User: The target is BEN domain-containing protein 5.

Target sequence: MPTEETGSTPKGDSSEPILLQFHTGRRRQVHLGSGIWVDEEKWHQLQVTQGDSKYTKNLAVMIWGTDVLKNRSVTGVATKKKKDAIPKPPLSPHKLSIVRECLYDRIAQETVDETEIAQRLSKVNKYICEKIMDINKSCKNEERREAKYNLQ

Starting minibinder: SNEEMIRILQEMIRIVEQMQQIVQQMMDYLQDQGLDSDEAKQIADILVQIMRKLKHIKHKYKKMIHQLKNQ

Predicted starting complex, target first:
């Protein structure tokens, strides 16, 4: 059965050379599940990050982004530090489970001790909460600088 | 013997790593083709779940090797 194309490729709609696509425009991403895609280069840089805390914080930024994180809490419960604080919506449990799986994979490459693994995983929410607090501190400082600059 | 069982488990790990390579190739194929249909998204998620299962199996084999070395 002849299925050959008759050569009707329009000018300017030709596919670019595959070599050029490899060098200039090829998109490289890693799927973490549930439709969460992260940049492959950043993912590889994340894998050489030392320390569970820094790993978890950087991964959270990759998954949610700083804009989303600054407006959320890990559990949705208002803290006691601020009277009349409005509770922030919680982070997605599904995305939190992805963070836990990624950290698990990393810890499991280092040790087979199930007690150590459980202890290190128990700190995920603490680390993300610390990152959210850091982001909000940074945002308040930037807003202060922008307000000063705009008044000039 | 424990030594022979350890060699078998190490070979099982190598096989799991080969399966991981195949799953990774399938995931790369979907990304390279730019497929974003509902079916392609479901397949991509299934491939991630398979990869997770393979990692857990590999960890289990590593635990068994560690236990045999400590006997």
């Amino acid at each position: 059965m002849p299925t050959e194309e008759t050569g009707s490729t329009p000018k300017g709609d030709s596919s670019e050379p595959i070599l050029l696509q490899f060098h200039t425009g090829r998109r490289r991403q890693v799927h973490l599940g549930s439709g969460i895609w992260v940049d492959e280069e950043k993912w590889h840089q994340l894998q050489v990050t030392q320390g569970d805390s820094k790993y978890t914080k950087n991964l959270a930024v990759m998954i949610w982004g700083t804009d989303v994180l600054k407006n959320r809490s890990v559990t949705g419960v208002a803290t006691k530090k601020k009277k009349d604080a409005i509770p922030k919506p919680p982070l997605s449990p599904h995305k939190l489970s992805i963070v836990r799986e990624c950290l698990y994979d990393r810890i499991a490459q280092e040790t087979v001790d199930e007690t150590e693994i459980a202890q290190r995983l128990s700190k995920v929410n603490k680390y993300i909460c610390e990152k959210i607090m850091d982001i909000n501190k940074s945002c308040k400082n930037e807003e202060r600088r922008e307000a000063k600059y705009n008044l000039q | 013997s424990n030594e022979e069982m350890i060699r078998i488990l190490q070979e099982m790990i190598r096989i799991v790593e080969q399966m991981q390579q195949i799953v990774q190739q399938m995931m790369d194929y979907l990304q390279d083709q730019g497929l974003d249909s509902d079916e392609a998204k479901q397949i991509a998620d299934i491939l991630v779940q398979i990869m997770r299962k393979l990692k857990h199996i590999k960890h289990k084999y590593k635990k068994m090797i560690h236990q045999l070395k400590n006997q």

Advisor: The structures and effects I describe are computed predictions, and real binding may differ.

User: What does R14Q/H56R do to the binder?

Advisor: R14Q/H56R increases predicted affinity and becomes the template, the design on which further substitutions are made. On the binder's second helix, H56 hydrogen bonds to target E101 and rests against target Y104, while R56 keeps only the Y104 contact. Position 14, on the first helix, has no lasting contact with the target as either residue. These contacts do not explain the gain, and neither substitution can be credited alone.

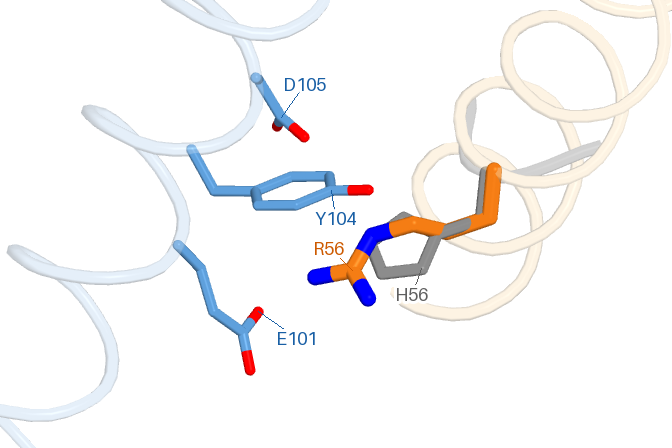
H56R near target E101, Y104 and D105, with the old side chain in gray, the new one in orange and target residues in blue. The close-ups each come from a single predicted structure, whose polar contacts are dashed; the description keeps to bonds found in a majority of the models.

User: What about D32A/A44K?

Advisor: Predicted affinity decreases sharply, so the template stays. Alanine removes the salt bridge from first-helix D32 to target R28, while second-helix K44 lies against target W37 as A44 does. Elsewhere, binder Q31 gains contact with W37, but binder D28 loses its own bridge to R28 and binder H59 loses its hydrogen bond to the target's A108 backbone. Lost charge pairing is a plausible cause, though the larger lysine may contribute.

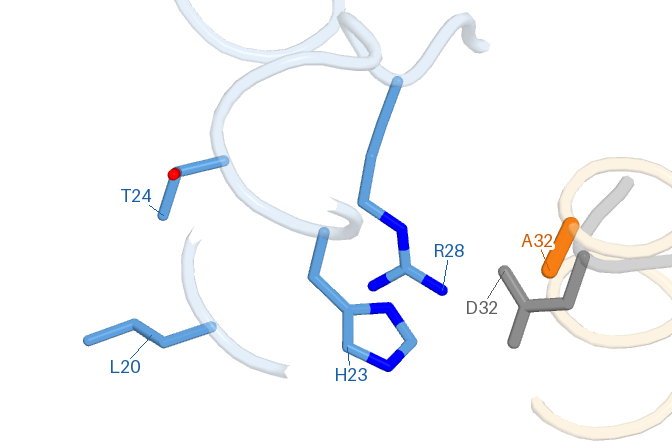
D32A with target L20, H23, T24 and R28.

User: How does Q31T fare?

Advisor: It is expected to reduce affinity. Binder Q31, on the first helix, sits against target R28 and Q29 and hydrogen bonds to the Q29 backbone. Threonine retains only the R28 contact, probably because its short, branched side chain cannot reach as far. The bond from binder H59 to the target's A108 backbone also disappears.

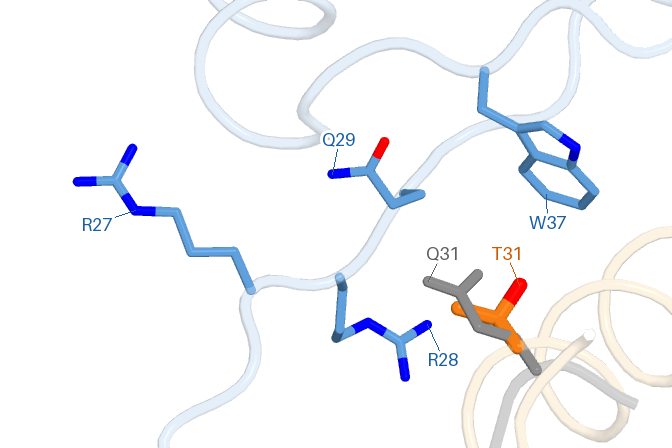
Q31T beside target R27, R28, Q29 and W37.

User: And H59R/K62I?

Advisor: Predicted affinity decreases greatly. In the template's second helix, H59 contacts target A108 and V112 and hydrogen bonds to E114 and the A108 backbone, whereas K62 only grazes V112. The variant cannot be placed reliably on the target, so its contacts are unknown. Position 59 has more to lose, but the effects of the substitutions cannot be separated.

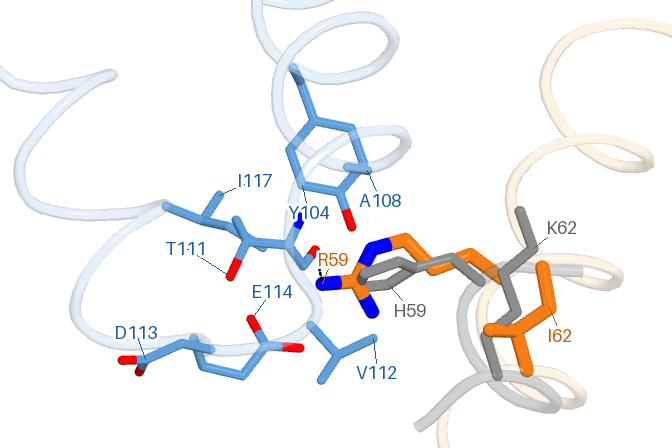
H59R/K62I among target residues including Y104, A108, V112 and E114.

User: What happens with D28N?

Advisor: D28N decreases predicted affinity. Binder D28, on the first helix, forms a salt bridge with target R28, and asparagine still touches that arginine but cannot pair with its charge. Since aspartate and asparagine are nearly the same size, the result suggests that the negative charge itself matters.

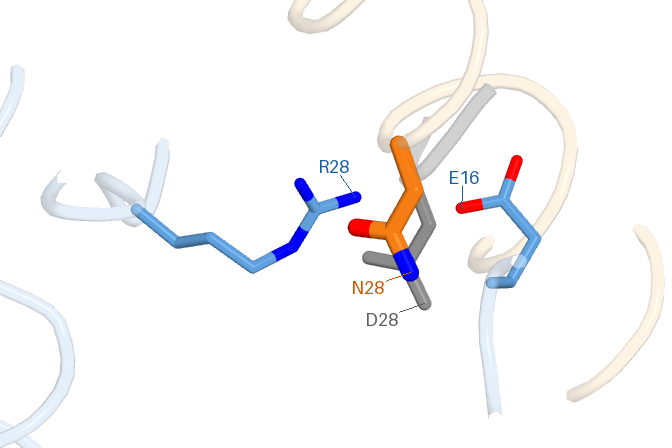
D28N with target E16 and R28.

User: What is the effect of Q31R/R56G?

Advisor: The pair is expected to reduce affinity severely. It replaces the binder glutamine that bonds to the target's Q29 backbone and removes the side chain resting on target Y104. No dependable arrangement of the complex emerges. An arginine near target R28 could be repelled, and glycine tends to destabilize helices, but both explanations are inferences.

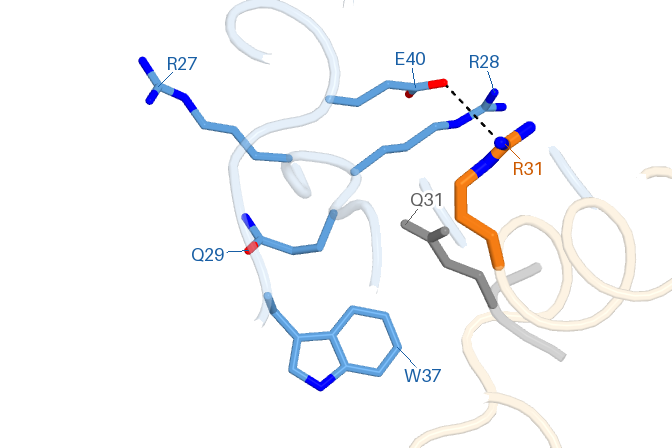
Q31R near target R27, R28, Q29, W37 and E40.

User: How about R56L/H59K?

Advisor: Predicted affinity decreases steeply. In the template, R56 meets target Y104, and H59 engages target A108, V112 and E114. The variant's position is too uncertain to assign new contacts. Leucine gives up a charge and lysine lacks histidine's compact ring, so either could upset the fit along this target helix.

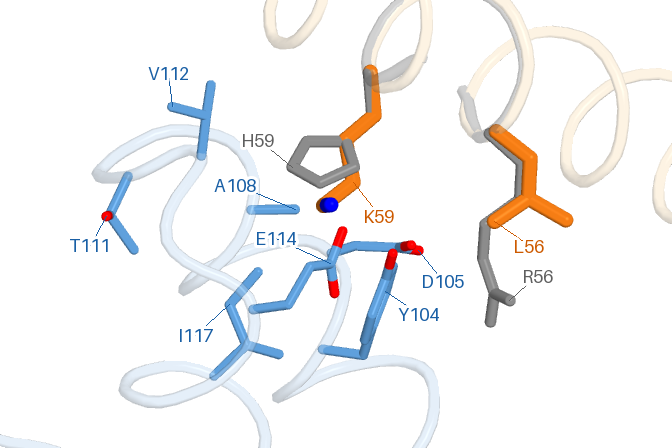
R56L/H59K, with the variant laid onto the template's pose, near target Y104, D105, A108, V112 and E114.

User: What does D32Q/H59F give?

Advisor: This variant is expected to reduce affinity. Binder Q32 loses the salt bridge that aspartate makes with target R28. Binder F59 nestles against target A108, V112, E114 and I117, but its ring cannot form histidine's hydrogen bonds. The broader nonpolar contact apparently fails to offset the polar losses, although it is unclear which loss matters more.

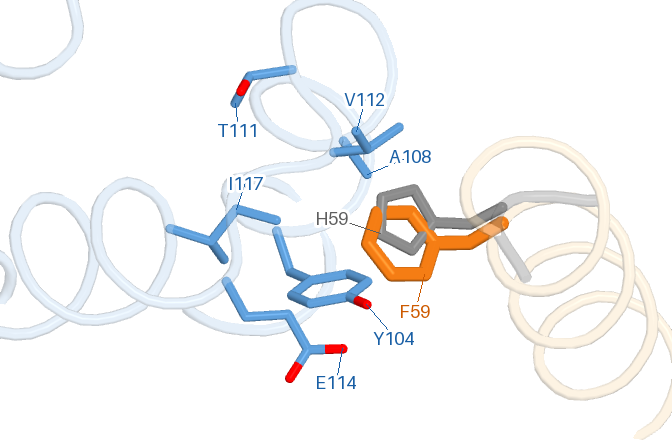
H59F among target Y104, A108, T111, V112, E114 and I117.

User: And D45E/K62R?

Advisor: Predicted affinity increases, and these second-helix substitutions join R14Q/H56R in the template. Binder E45 keeps aspartate's hydrogen bond to the backbone of target loop residue S34, while giving up contact with target H31. Binder R62 brushes target A108 and Q109 as well as V112.

Elsewhere, binder L35 now meets target W37 and the binder's A44 backbone hydrogen bonds to target H31, while binder H59 loses contact with V112. The longer side chains may let the binder settle a little differently, but neither is isolated as the cause.

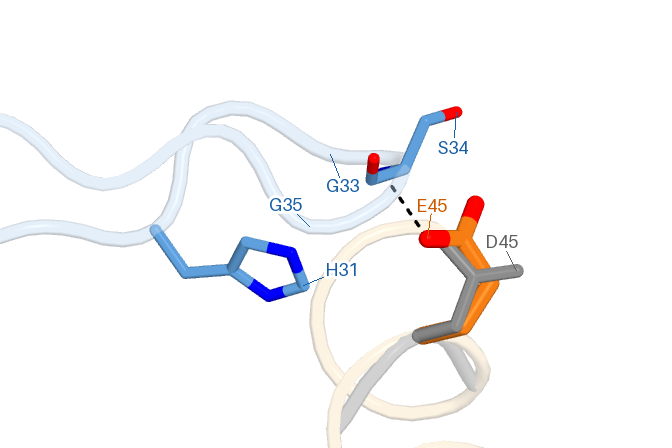
D45E, with the old binder laid onto the new pose, beside target H31, G33, S34 and G35.

User: What about Q31V/R56K?

Advisor: It brings a large decrease in predicted affinity. In the current template, Q31 bonds to the target's Q29 backbone, and R56 both contacts target Y104 and forms a salt bridge with E101. The variant has no trustworthy placement. Valine's side chain cannot hydrogen bond, and lysine keeps arginine's charge without its flat end group, so both may contribute.

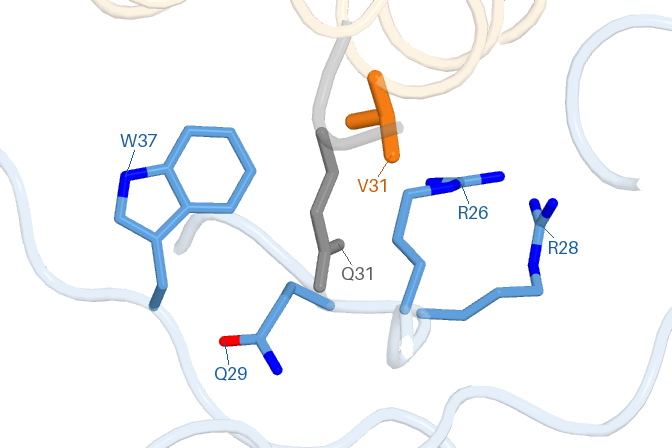
Q31V with target R26, R28, Q29 and W37.

User: How does Q31M/R52T compare with the template?

Advisor: It is expected to reduce affinity greatly. The binder shifts on the target, and its M31 lies against target W37 instead of R28 and Q29. On the second helix, R52 hydrogen bonds to the target's L32 backbone, whereas T52 only skims target E101. Losing these bonds to the target's strand backbone may be what lets the binder move.

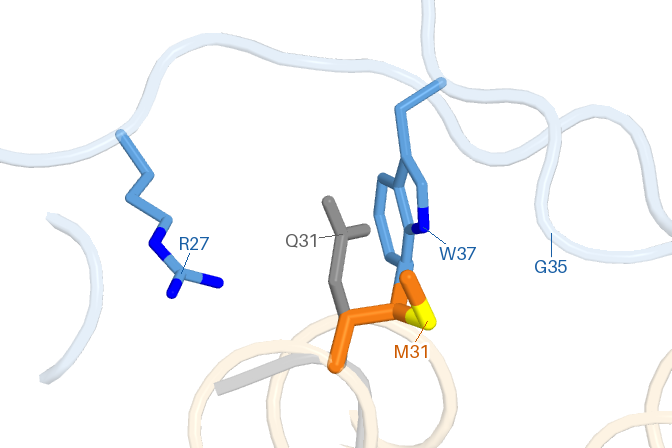
Q31M, with the old binder laid onto the new pose, near target R27, G35 and W37.

User: What happens with V48A/H66I?

Advisor: Predicted affinity decreases markedly. Binder V48, on the second helix, fits against target H31 and G33, but alanine reaches only H31. Farther along that helix, position 66 contacts target V112 as either histidine or isoleucine. The smaller side chain at 48 is the likelier cause, since valine can cover the backbone that a glycine leaves exposed, though H66I may share the blame.

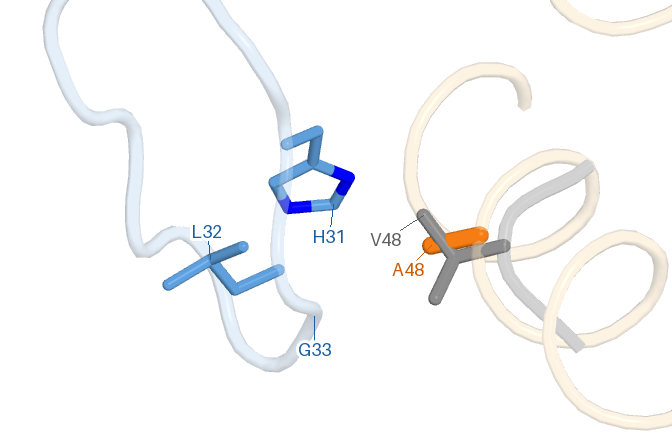
V48A beside target H31, L32 and G33.

User: And E45W?

Advisor: E45W is expected to reduce affinity drastically. Binder E45 hydrogen bonds to the target's S34 backbone, and with tryptophan there the complex has no reliable predicted arrangement. Aspartate and glutamate can both accept that bond. Tryptophan's side chain cannot, and it may also be too bulky beside this loop.

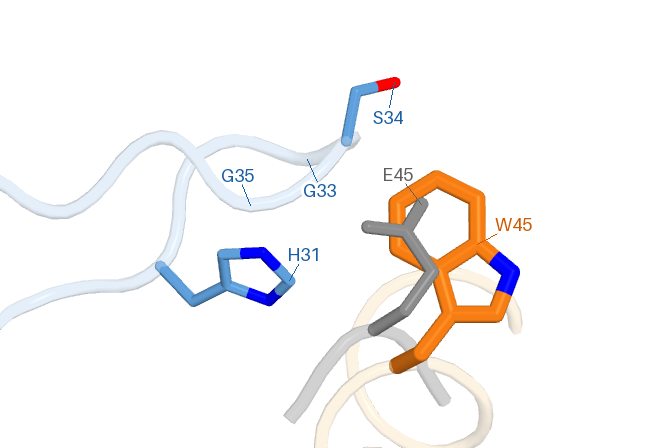
E45W with target H31, G33, S34 and G35.

User: What does Q25R do?

Advisor: Predicted affinity is essentially unchanged, and the template keeps Q25. Neither glutamine nor arginine makes a persistent target contact from this first-helix position, which probably explains why the added charge matters so little.

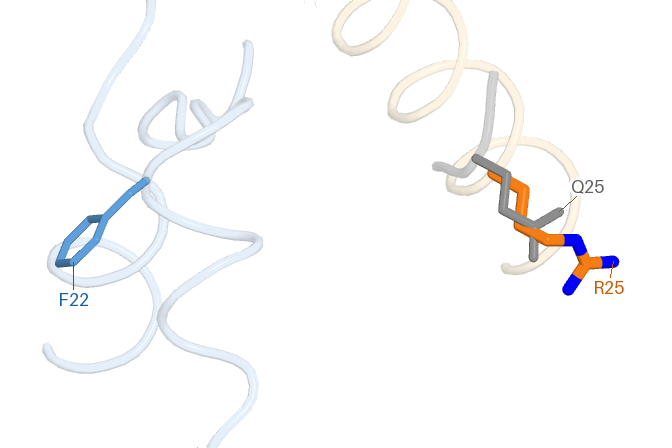
Q25R with target F22.

User: How about Q33H/V48A?

Advisor: Predicted affinity decreases substantially. Binder position 33, on the first helix, has no stable target contact before or after, while A48 again keeps target H31 and loses G33. A new salt bridge from binder R56 to target D105 and closer contact between binder R62 and target Q109 do not compensate. Both variants carrying V48A fare poorly, which points to the valine, although it is never changed alone.

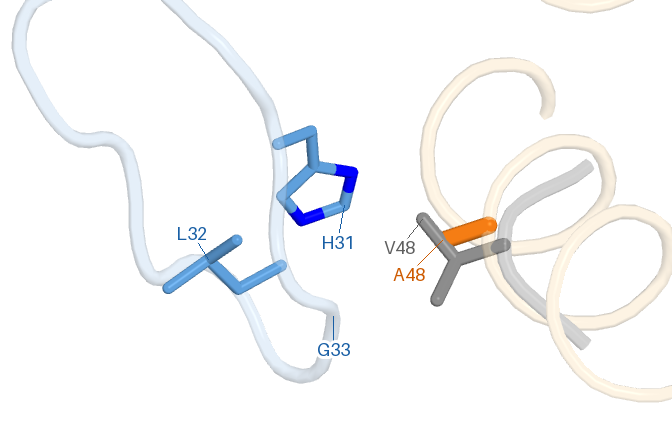
V48A near target H31, L32 and G33.

User: What is the outcome of M27Q?

Advisor: M27Q is expected to enhance affinity and enters the template. Binder M27, on the first helix, makes only glancing contact with target H31, and Q27 has no consistent partner on the target. The contact from binder L35 to target W37 and the bond from the binder's A44 backbone to H31 also vanish. The gain belongs to this substitution, but the contacts do not account for it.

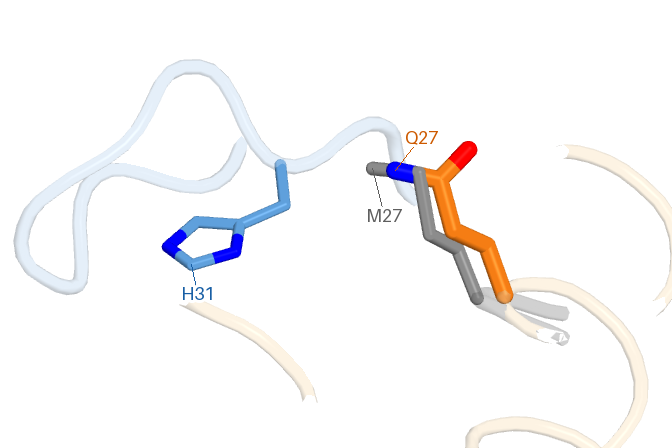
M27Q with target H31.

User: And K63P?

Advisor: K63P strongly decreases predicted affinity. Binder K63 lies against target V112 and E114 and forms a salt bridge with E114, while proline retains only V112. Binder H59 gains contact and a hydrogen bond with target Y104, but that is not enough. Besides removing the charge, proline lacks the backbone NH that a helix needs and may distort the second helix.

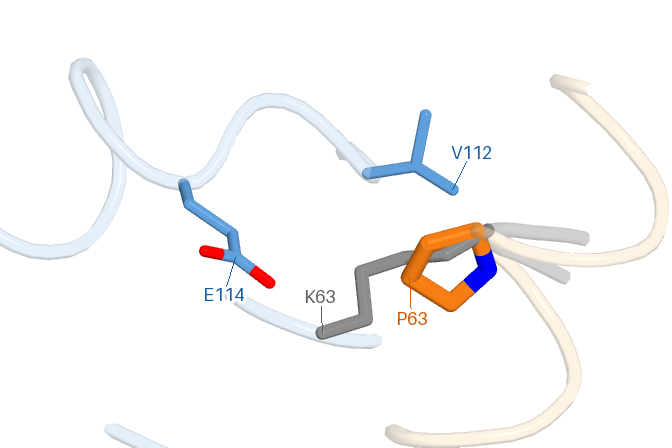
K63P beside target V112 and E114.

User: Which design is best overall?

Advisor: The template carrying R14Q/M27Q/D45E/H56R/K62R is best. Together, these substitutions are expected to enhance affinity greatly over the starting design, and the interface is predicted with confidence.

Final sequence: SNEEMIRILQEMIQIVEQMQQIVQQMQDYLQDQGLDSDEAKQIAEILVQIMRKLKRIKHKYRKMIHQLKNQ

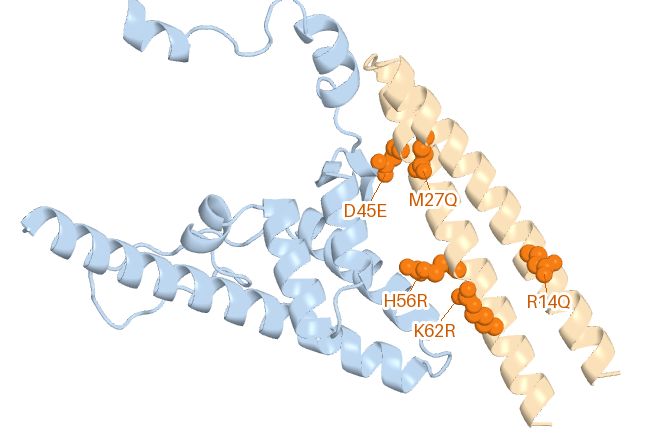
The whole final complex, with the target in pale blue, the binder in pale orange and the side chains that differ from the start as orange spheres.

User: What does this target want from a binder?

Advisor: On the binder's first helix, the predictions favor acidic D28 and D32 to pair with target R28, and Q31 to reach the target's Q29 backbone. On the second helix, they favor an acidic side chain at 45 for the target's S34 backbone, valine's nonpolar bulk at 48 against target H31 and G33, and R52 to link the target's L32 backbone and E101.

Farther along, the favored binder pairs basic K55 and K63 with target D105 and E114, respectively. Its R56 rests on target Y104, its H59 offers a polar ring to target A108 and E114, and its H66 covers target V112. The best design also has Q14, Q27 and R62, although only Q27 shows a benefit on its own.

The predictions argue against neutralizing binder D28, shortening Q31, or placing tryptophan at 45 or proline at 63. With less certainty, because the evidence comes from paired substitutions, they also disfavor shrinking V48 or replacing D32, R52, R56 or H59.